Biochemist: The target is acetyl-CoA carboxylase from Lactobacillaceae, possibly just one domain: MNKDLDVIVSRISLLFKRISYTQYWIEVVNDKYDKSYNVFFCQQKKGSHLRSTPVHKIDEYKLEYLEEVITGFRKQSNLTIKYVGFTGEVWPNSQKKIQWEKNHLE

The binder is a nanobody, numbered sequentially along its chain, and starts as: EVQLVESGGGLVQPGGSLRLSCAASGFTISDYYMSWVRQAPGKGLEWIGEISWDGNLSYNPSLQSLVTISRDNSKNTLYLQMNSLRAEDTATYYCARAHHFHHFFDLWGQGTTVTVSS

Where does it sit?

Structural biologist: Mostly on beta strands, where the target's nonpolar Val29, Phe40 and Pro54 lie among charged residues such as Glu27, Asp31 and Lys57. Every structure and outcome here is a computed prediction, untested by experiment.

Biochemist: Does G26M+D31G compromise recognition of the target?

Structural biologist: Yes, predicted recognition suffers badly. In CDR1, Gly26 has no lasting contact, while the binder's Asp31 rests against target Pro54. Glycine would remove that packing, but the variant cannot be placed reliably, and either substitution could be responsible.

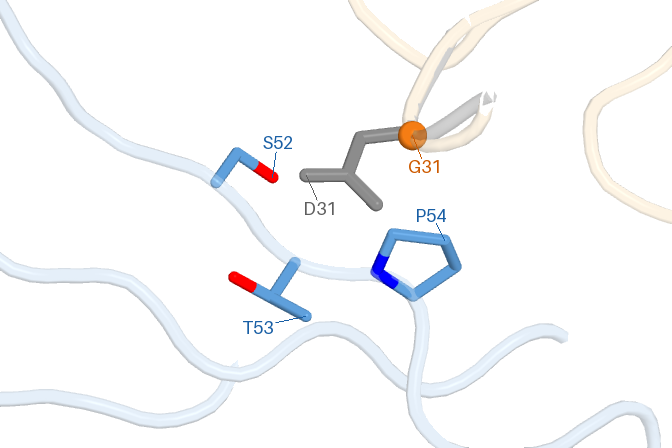
D31G overlaid on the earlier pose, with the old side chain gray, the new residue orange, and target Ser52, Thr53 and Pro54 blue. Each close-up shows one of several predicted models, with close polar atoms joined by dashes; the text goes by what most predictions agree on, which may be fewer bonds.

Biochemist: What would you anticipate from D31L+H102W?

Structural biologist: A steep decline in predicted binding. Besides altering the residue against target Pro54, this removes CDR3's His102, which hydrogen-bonds to target Asp31 and Asp34 and lies against target Tyr33. Tryptophan may be too bulky there, though no dependable pose emerges to show it.

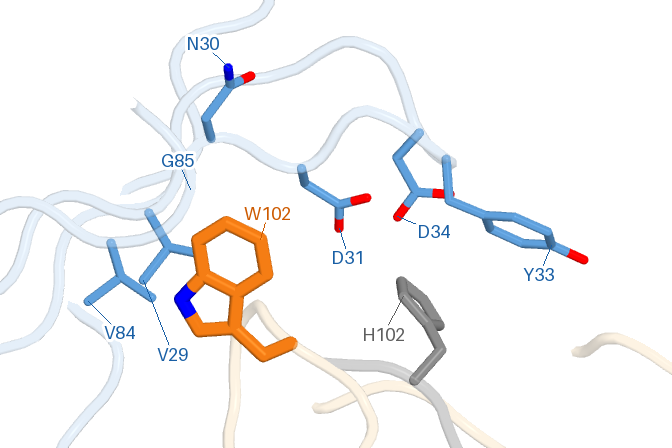
H102W overlaid on the earlier pose, near target Asp31, Tyr33 and Asp34.

Biochemist: Is S30G+Y32H predicted to bind more strongly?

Structural biologist: No, it appears far weaker, with no clear placement. In CDR1, Ser30 only grazes target Pro54 and Tyr32 has no regular partner, so contacts don't explain the loss.

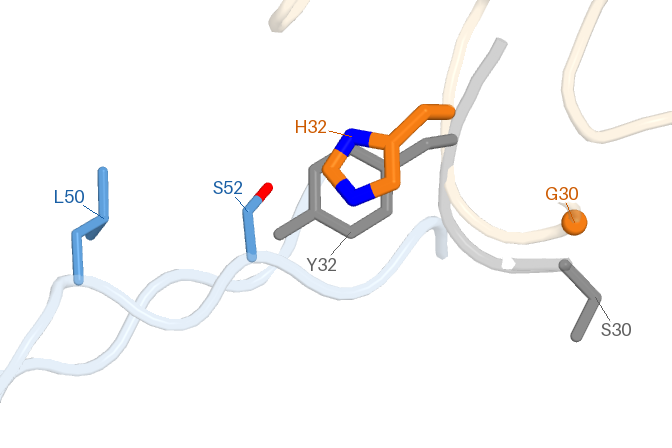
S30G+Y32H, with target Leu50 and Ser52.

Biochemist: Tell me if G26H+D31V compromises binding.

Structural biologist: Yes, modelled binding falls sharply and the pose is uncertain. Branched valine may fit poorly where aspartate meets target Pro54, but the non-contacting Gly26 changes too. The starting design remains the current lead.

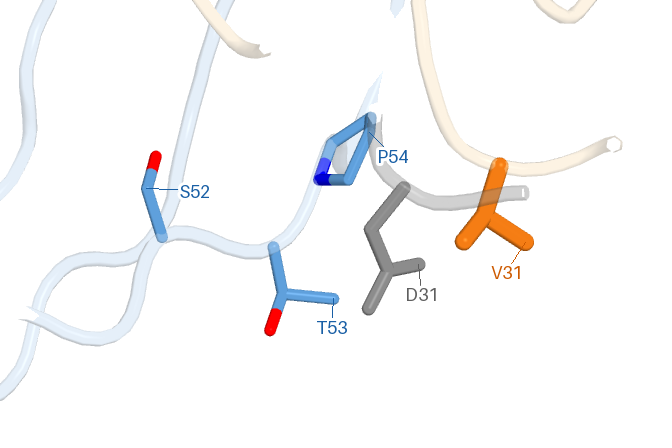
D31V, with target Ser52, Thr53 and Pro54.

Biochemist: Comment on whether S30W+H99R favours or disfavours binding.

Structural biologist: It strongly favours predicted binding and becomes the current lead. In CDR3, His99 packs against and hydrogen-bonds to target Ser52. Arg99 keeps both interactions, reaches target Leu50 and forms a salt bridge with target Glu27. Nearby, the binder's His100 stops packing against Glu27, and its His102 settles against target Asp34. Trp30 makes no consistent contact, so arginine's length and charge are the likelier cause, though the pair doesn't prove it.

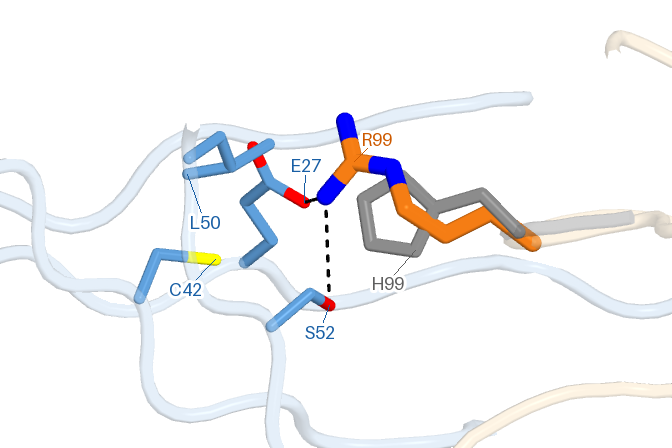
H99R, with target Glu27, Cys42, Leu50 and Ser52.

Biochemist: Does R99V compromise recognition?

Structural biologist: Yes, it is predicted to be weaker than the current lead. Short, neutral valine loses the salt bridge and only brushes target Phe40, Leu50 and Ser52. The binder's His100 takes over the Ser52 contacts, apparently without making up the difference. This isolates a contribution from Arg99, which stays.

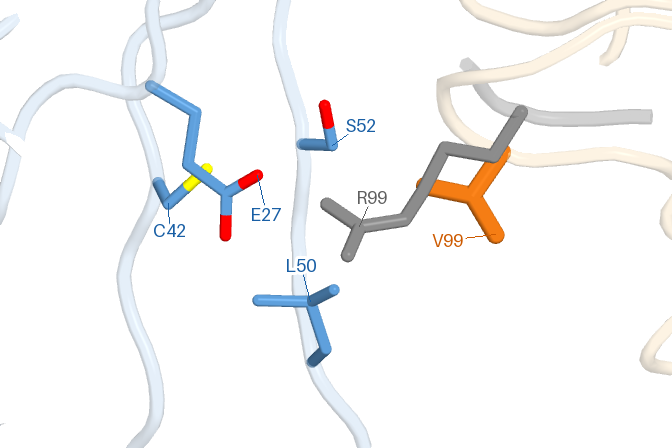
R99V, with target Glu27, Cys42, Leu50 and Ser52.

Biochemist: What would you expect from Y33L in the binder?

Structural biologist: A large decline in computed binding, with no trustworthy pose. This CDR1 tyrosine hydrogen-bonds to target Asn38 in the starting design, though in the current lead it only skims target Asp31, Asp34 and Asn38. Those polar neighbours may suit its hydroxyl better than nonpolar leucine.

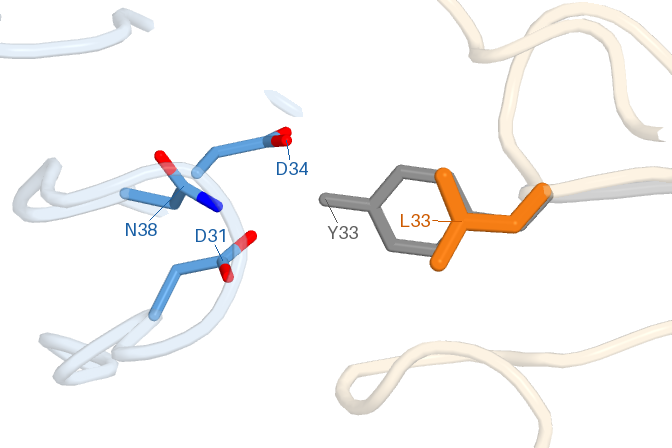
Y33L, with target Asp31, Asp34 and Asn38.

Biochemist: Is Y32F+H100A predicted to bind more strongly?

Structural biologist: No, it appears much weaker, and its placement is unresolved. The binder's Tyr32 only grazes target Ser52, whereas His100 in CDR3 hydrogen-bonds to target Glu27 and lies against target Val29, Phe40 and Val84. Alanine offers neither a ring nor a polar side chain, making it the likelier culprit, although Y32F isn't cleared.

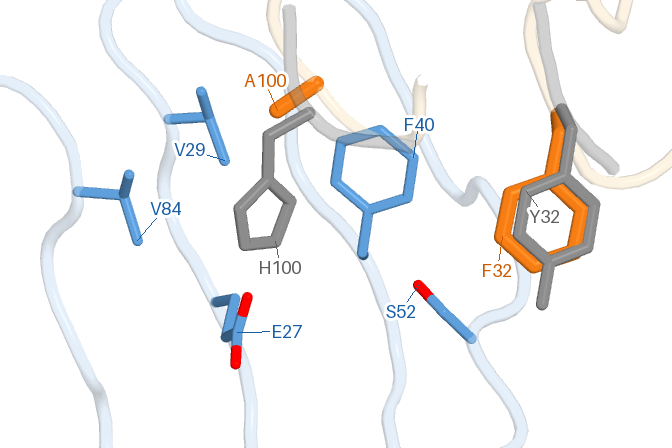
Y32F+H100A, with target Glu27, Val29, Phe40, Ser52 and Val84.

Biochemist: Tell me if F101M compromises binding.

Structural biologist: It doesn't; it strengthens predicted binding and becomes the current lead. Phe101 in CDR3 packs against target Val29 and Val84, which methionine touches only lightly, and the binder's His102 loses its packing against target Asp34. A flexible side chain may be easier to accommodate, but the contacts don't account for the gain.

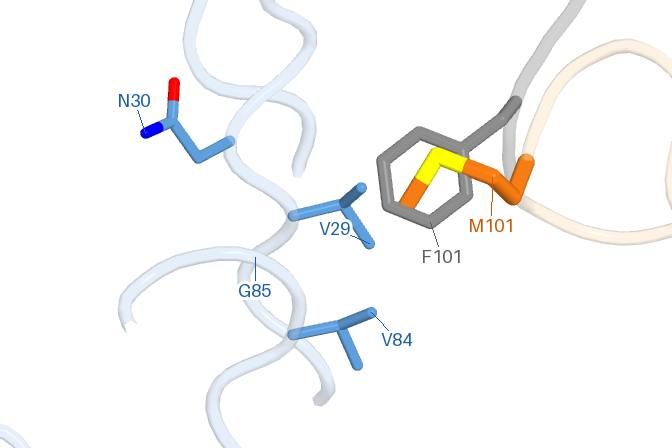
F101M, with target Val29, Asn30, Val84 and Gly85.

Biochemist: Does D31S+R99Y favour or disfavour binding?

Structural biologist: It heavily disfavours modelled binding, leaving no reliable pose. Tyrosine cannot reproduce Arg99's salt bridge to target Glu27, and serine offers less than aspartate to pack against target Pro54. Either loss could matter.

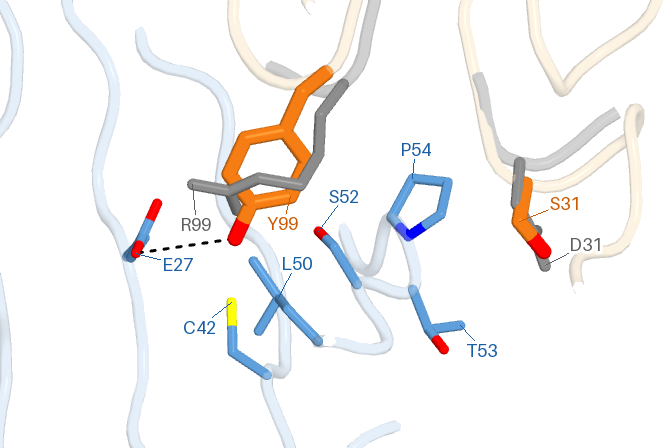
D31S+R99Y, with target Glu27, Leu50, Ser52 and Pro54.

Biochemist: Does S58R+F104Q compromise recognition?

Structural biologist: No, predicted recognition improves, and both substitutions join the current lead. In CDR2, Ser58 merely brushes target Tyr33, while Arg58 forms a salt bridge with target Asp34. There are possible costs: Arg58 nears the target's positive Lys57, the binder's Asp54 nears the negative Asp34, and its His102 loses the hydrogen bond to Asp34. Position 104 in CDR3 has no persistent contact before or after, so the new bridge plausibly drives the gain, though it isn't isolated.

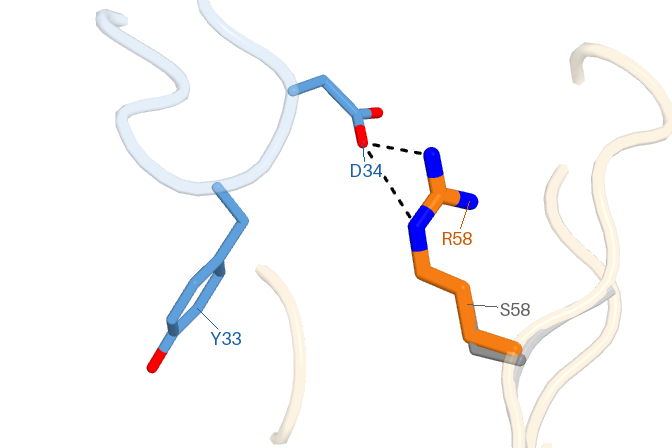
S58R, with target Tyr33 and Asp34.

Biochemist: What outcome would you anticipate for H102Y?

Structural biologist: A large predicted decline. His102 hydrogen-bonds to target Asp31 and rests against target Tyr33. Tyrosine instead bonds to the backbone of target Asn30 and lies against target Val84 and Gly85, while the binder's His100 loses its packing against target Phe40. New contacts from the binder's Asn56 and Met101 don't rescue it. The larger ring seems unable to take histidine's place.

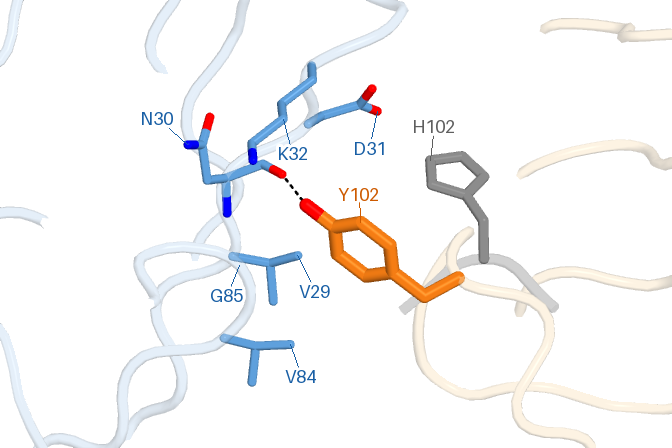
H102Y, with the earlier binder overlaid on the new pose, near target Asn30, Asp31, Val84 and Gly85.

Biochemist: Is N56T+F105Y predicted to bind more strongly?

Structural biologist: No, it appears comparable, and the current lead stands. Asn56 in CDR2 scarcely reaches target Lys57, threonine makes no lasting contact, and neither ring at CDR3 position 105 engages the target. The binder's Asp54 is no longer close to target Asp34, without evident benefit.

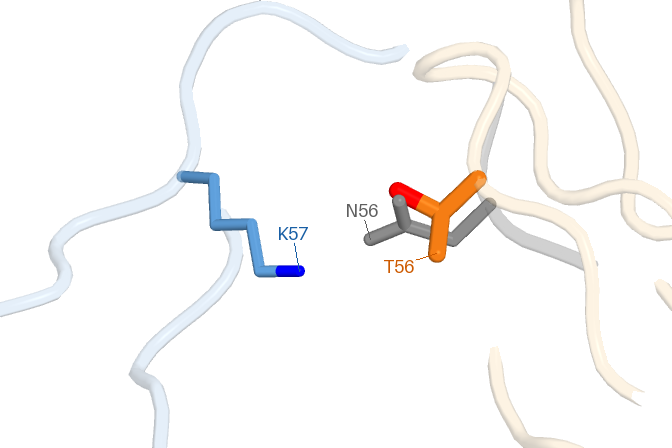
N56T, with target Lys57.

Biochemist: Tell me if H102F compromises binding.

Structural biologist: Yes, predicted binding is severely compromised. Phenylalanine gives up histidine's hydrogen bond to target Asp31 and its packing against target Tyr33, and just grazes target Asn30. The binder's Met101 gains contact with that aspartate but cannot replace the bond. Together with the tyrosine variant, this suggests the position needs a compact, polar ring.

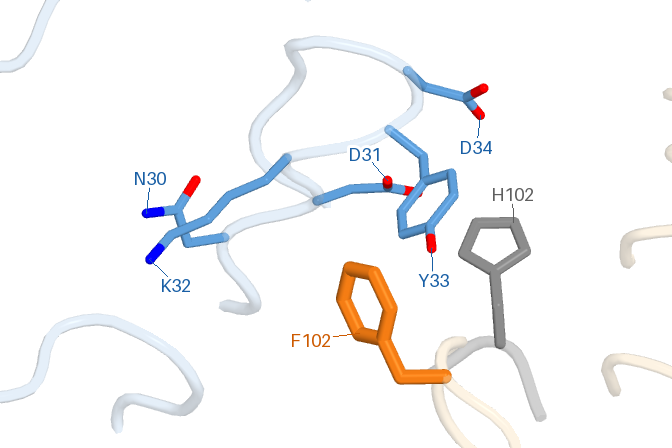
H102F, with target Asn30, Asp31, Tyr33 and Asp34.

Biochemist: Comment on whether Q104H favours or disfavours binding.

Structural biologist: It is predicted to do neither, so Gln104 stays. Neither side chain at this CDR3 position consistently meets the target, which probably explains the tolerance.

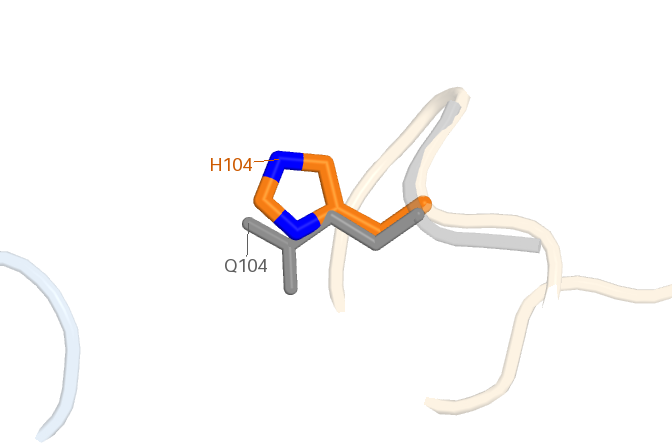
Q104H, with no target residue near enough to draw.

Biochemist: Does L57T compromise recognition?

Structural biologist: No, modelled recognition is essentially unaffected, and Leu57 stays. Although next to Arg58 in CDR2, neither leucine nor the smaller, polar threonine holds a contact with the target.

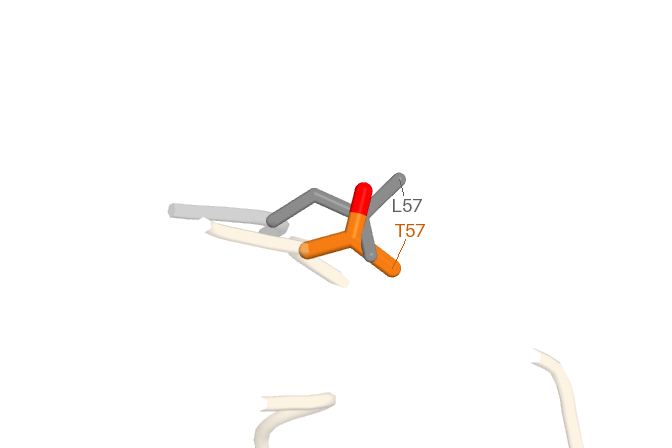
L57T, with no target residue near enough to draw.

Biochemist: Which variant ranks highest overall?

Structural biologist: The one carrying S30W+S58R+H99R+F101M+F104Q. It is predicted to bind far better than the start, with a confidently modelled interface. Its sequence is: EVQLVESGGGLVQPGGSLRLSCAASGFTIWDYYMSWVRQAPGKGLEWIGEISWDGNLRYNPSLQSLVTISRDNSKNTLYLQMNSLRAEDTATYYCARARHMHHQFDLWGQGTTVTVSS

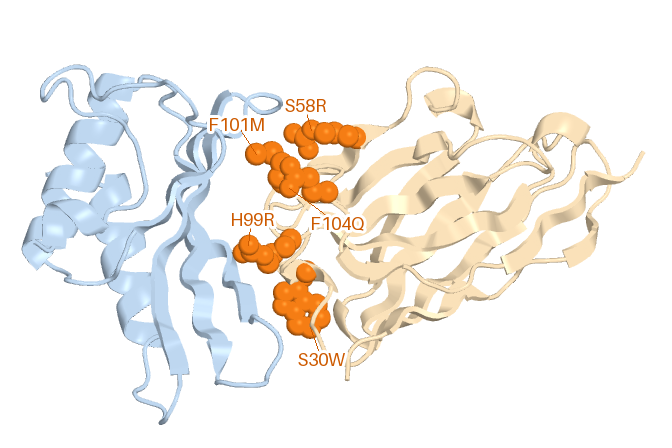
The whole final complex, with the target pale blue, the binder pale orange and side chains that differ from the start as orange spheres.

Biochemist: So what does this target want from a binder?

Structural biologist: The predictions favour positive charges and hydrogen bonds facing its acidic residues. Arg99 pairs with target Glu27, and His102 bonds to target Asp31, both supported by single substitutions. Arg58 pairing with target Asp34, and His100 spanning Glu27 and the nonpolar patch, also look useful, though that evidence comes from paired changes. Beside target Val29, methionine is preferred to phenylalanine at position 101.

They also favour keeping the binder's Tyr33 by target Asn38 and, less certainly, its Asp31 against target Pro54. The binder's Trp53 packs across target Asn38, Phe40, Pro54 and Lys57, and its Asp54 forms a salt bridge with that lysine, but no variant probes either. Positions 56, 57 and 105 tolerate the substitutions tried, and 104 takes glutamine or histidine equally well. The predictions argue against valine at 99, leucine at 33 and larger aromatic rings at 102.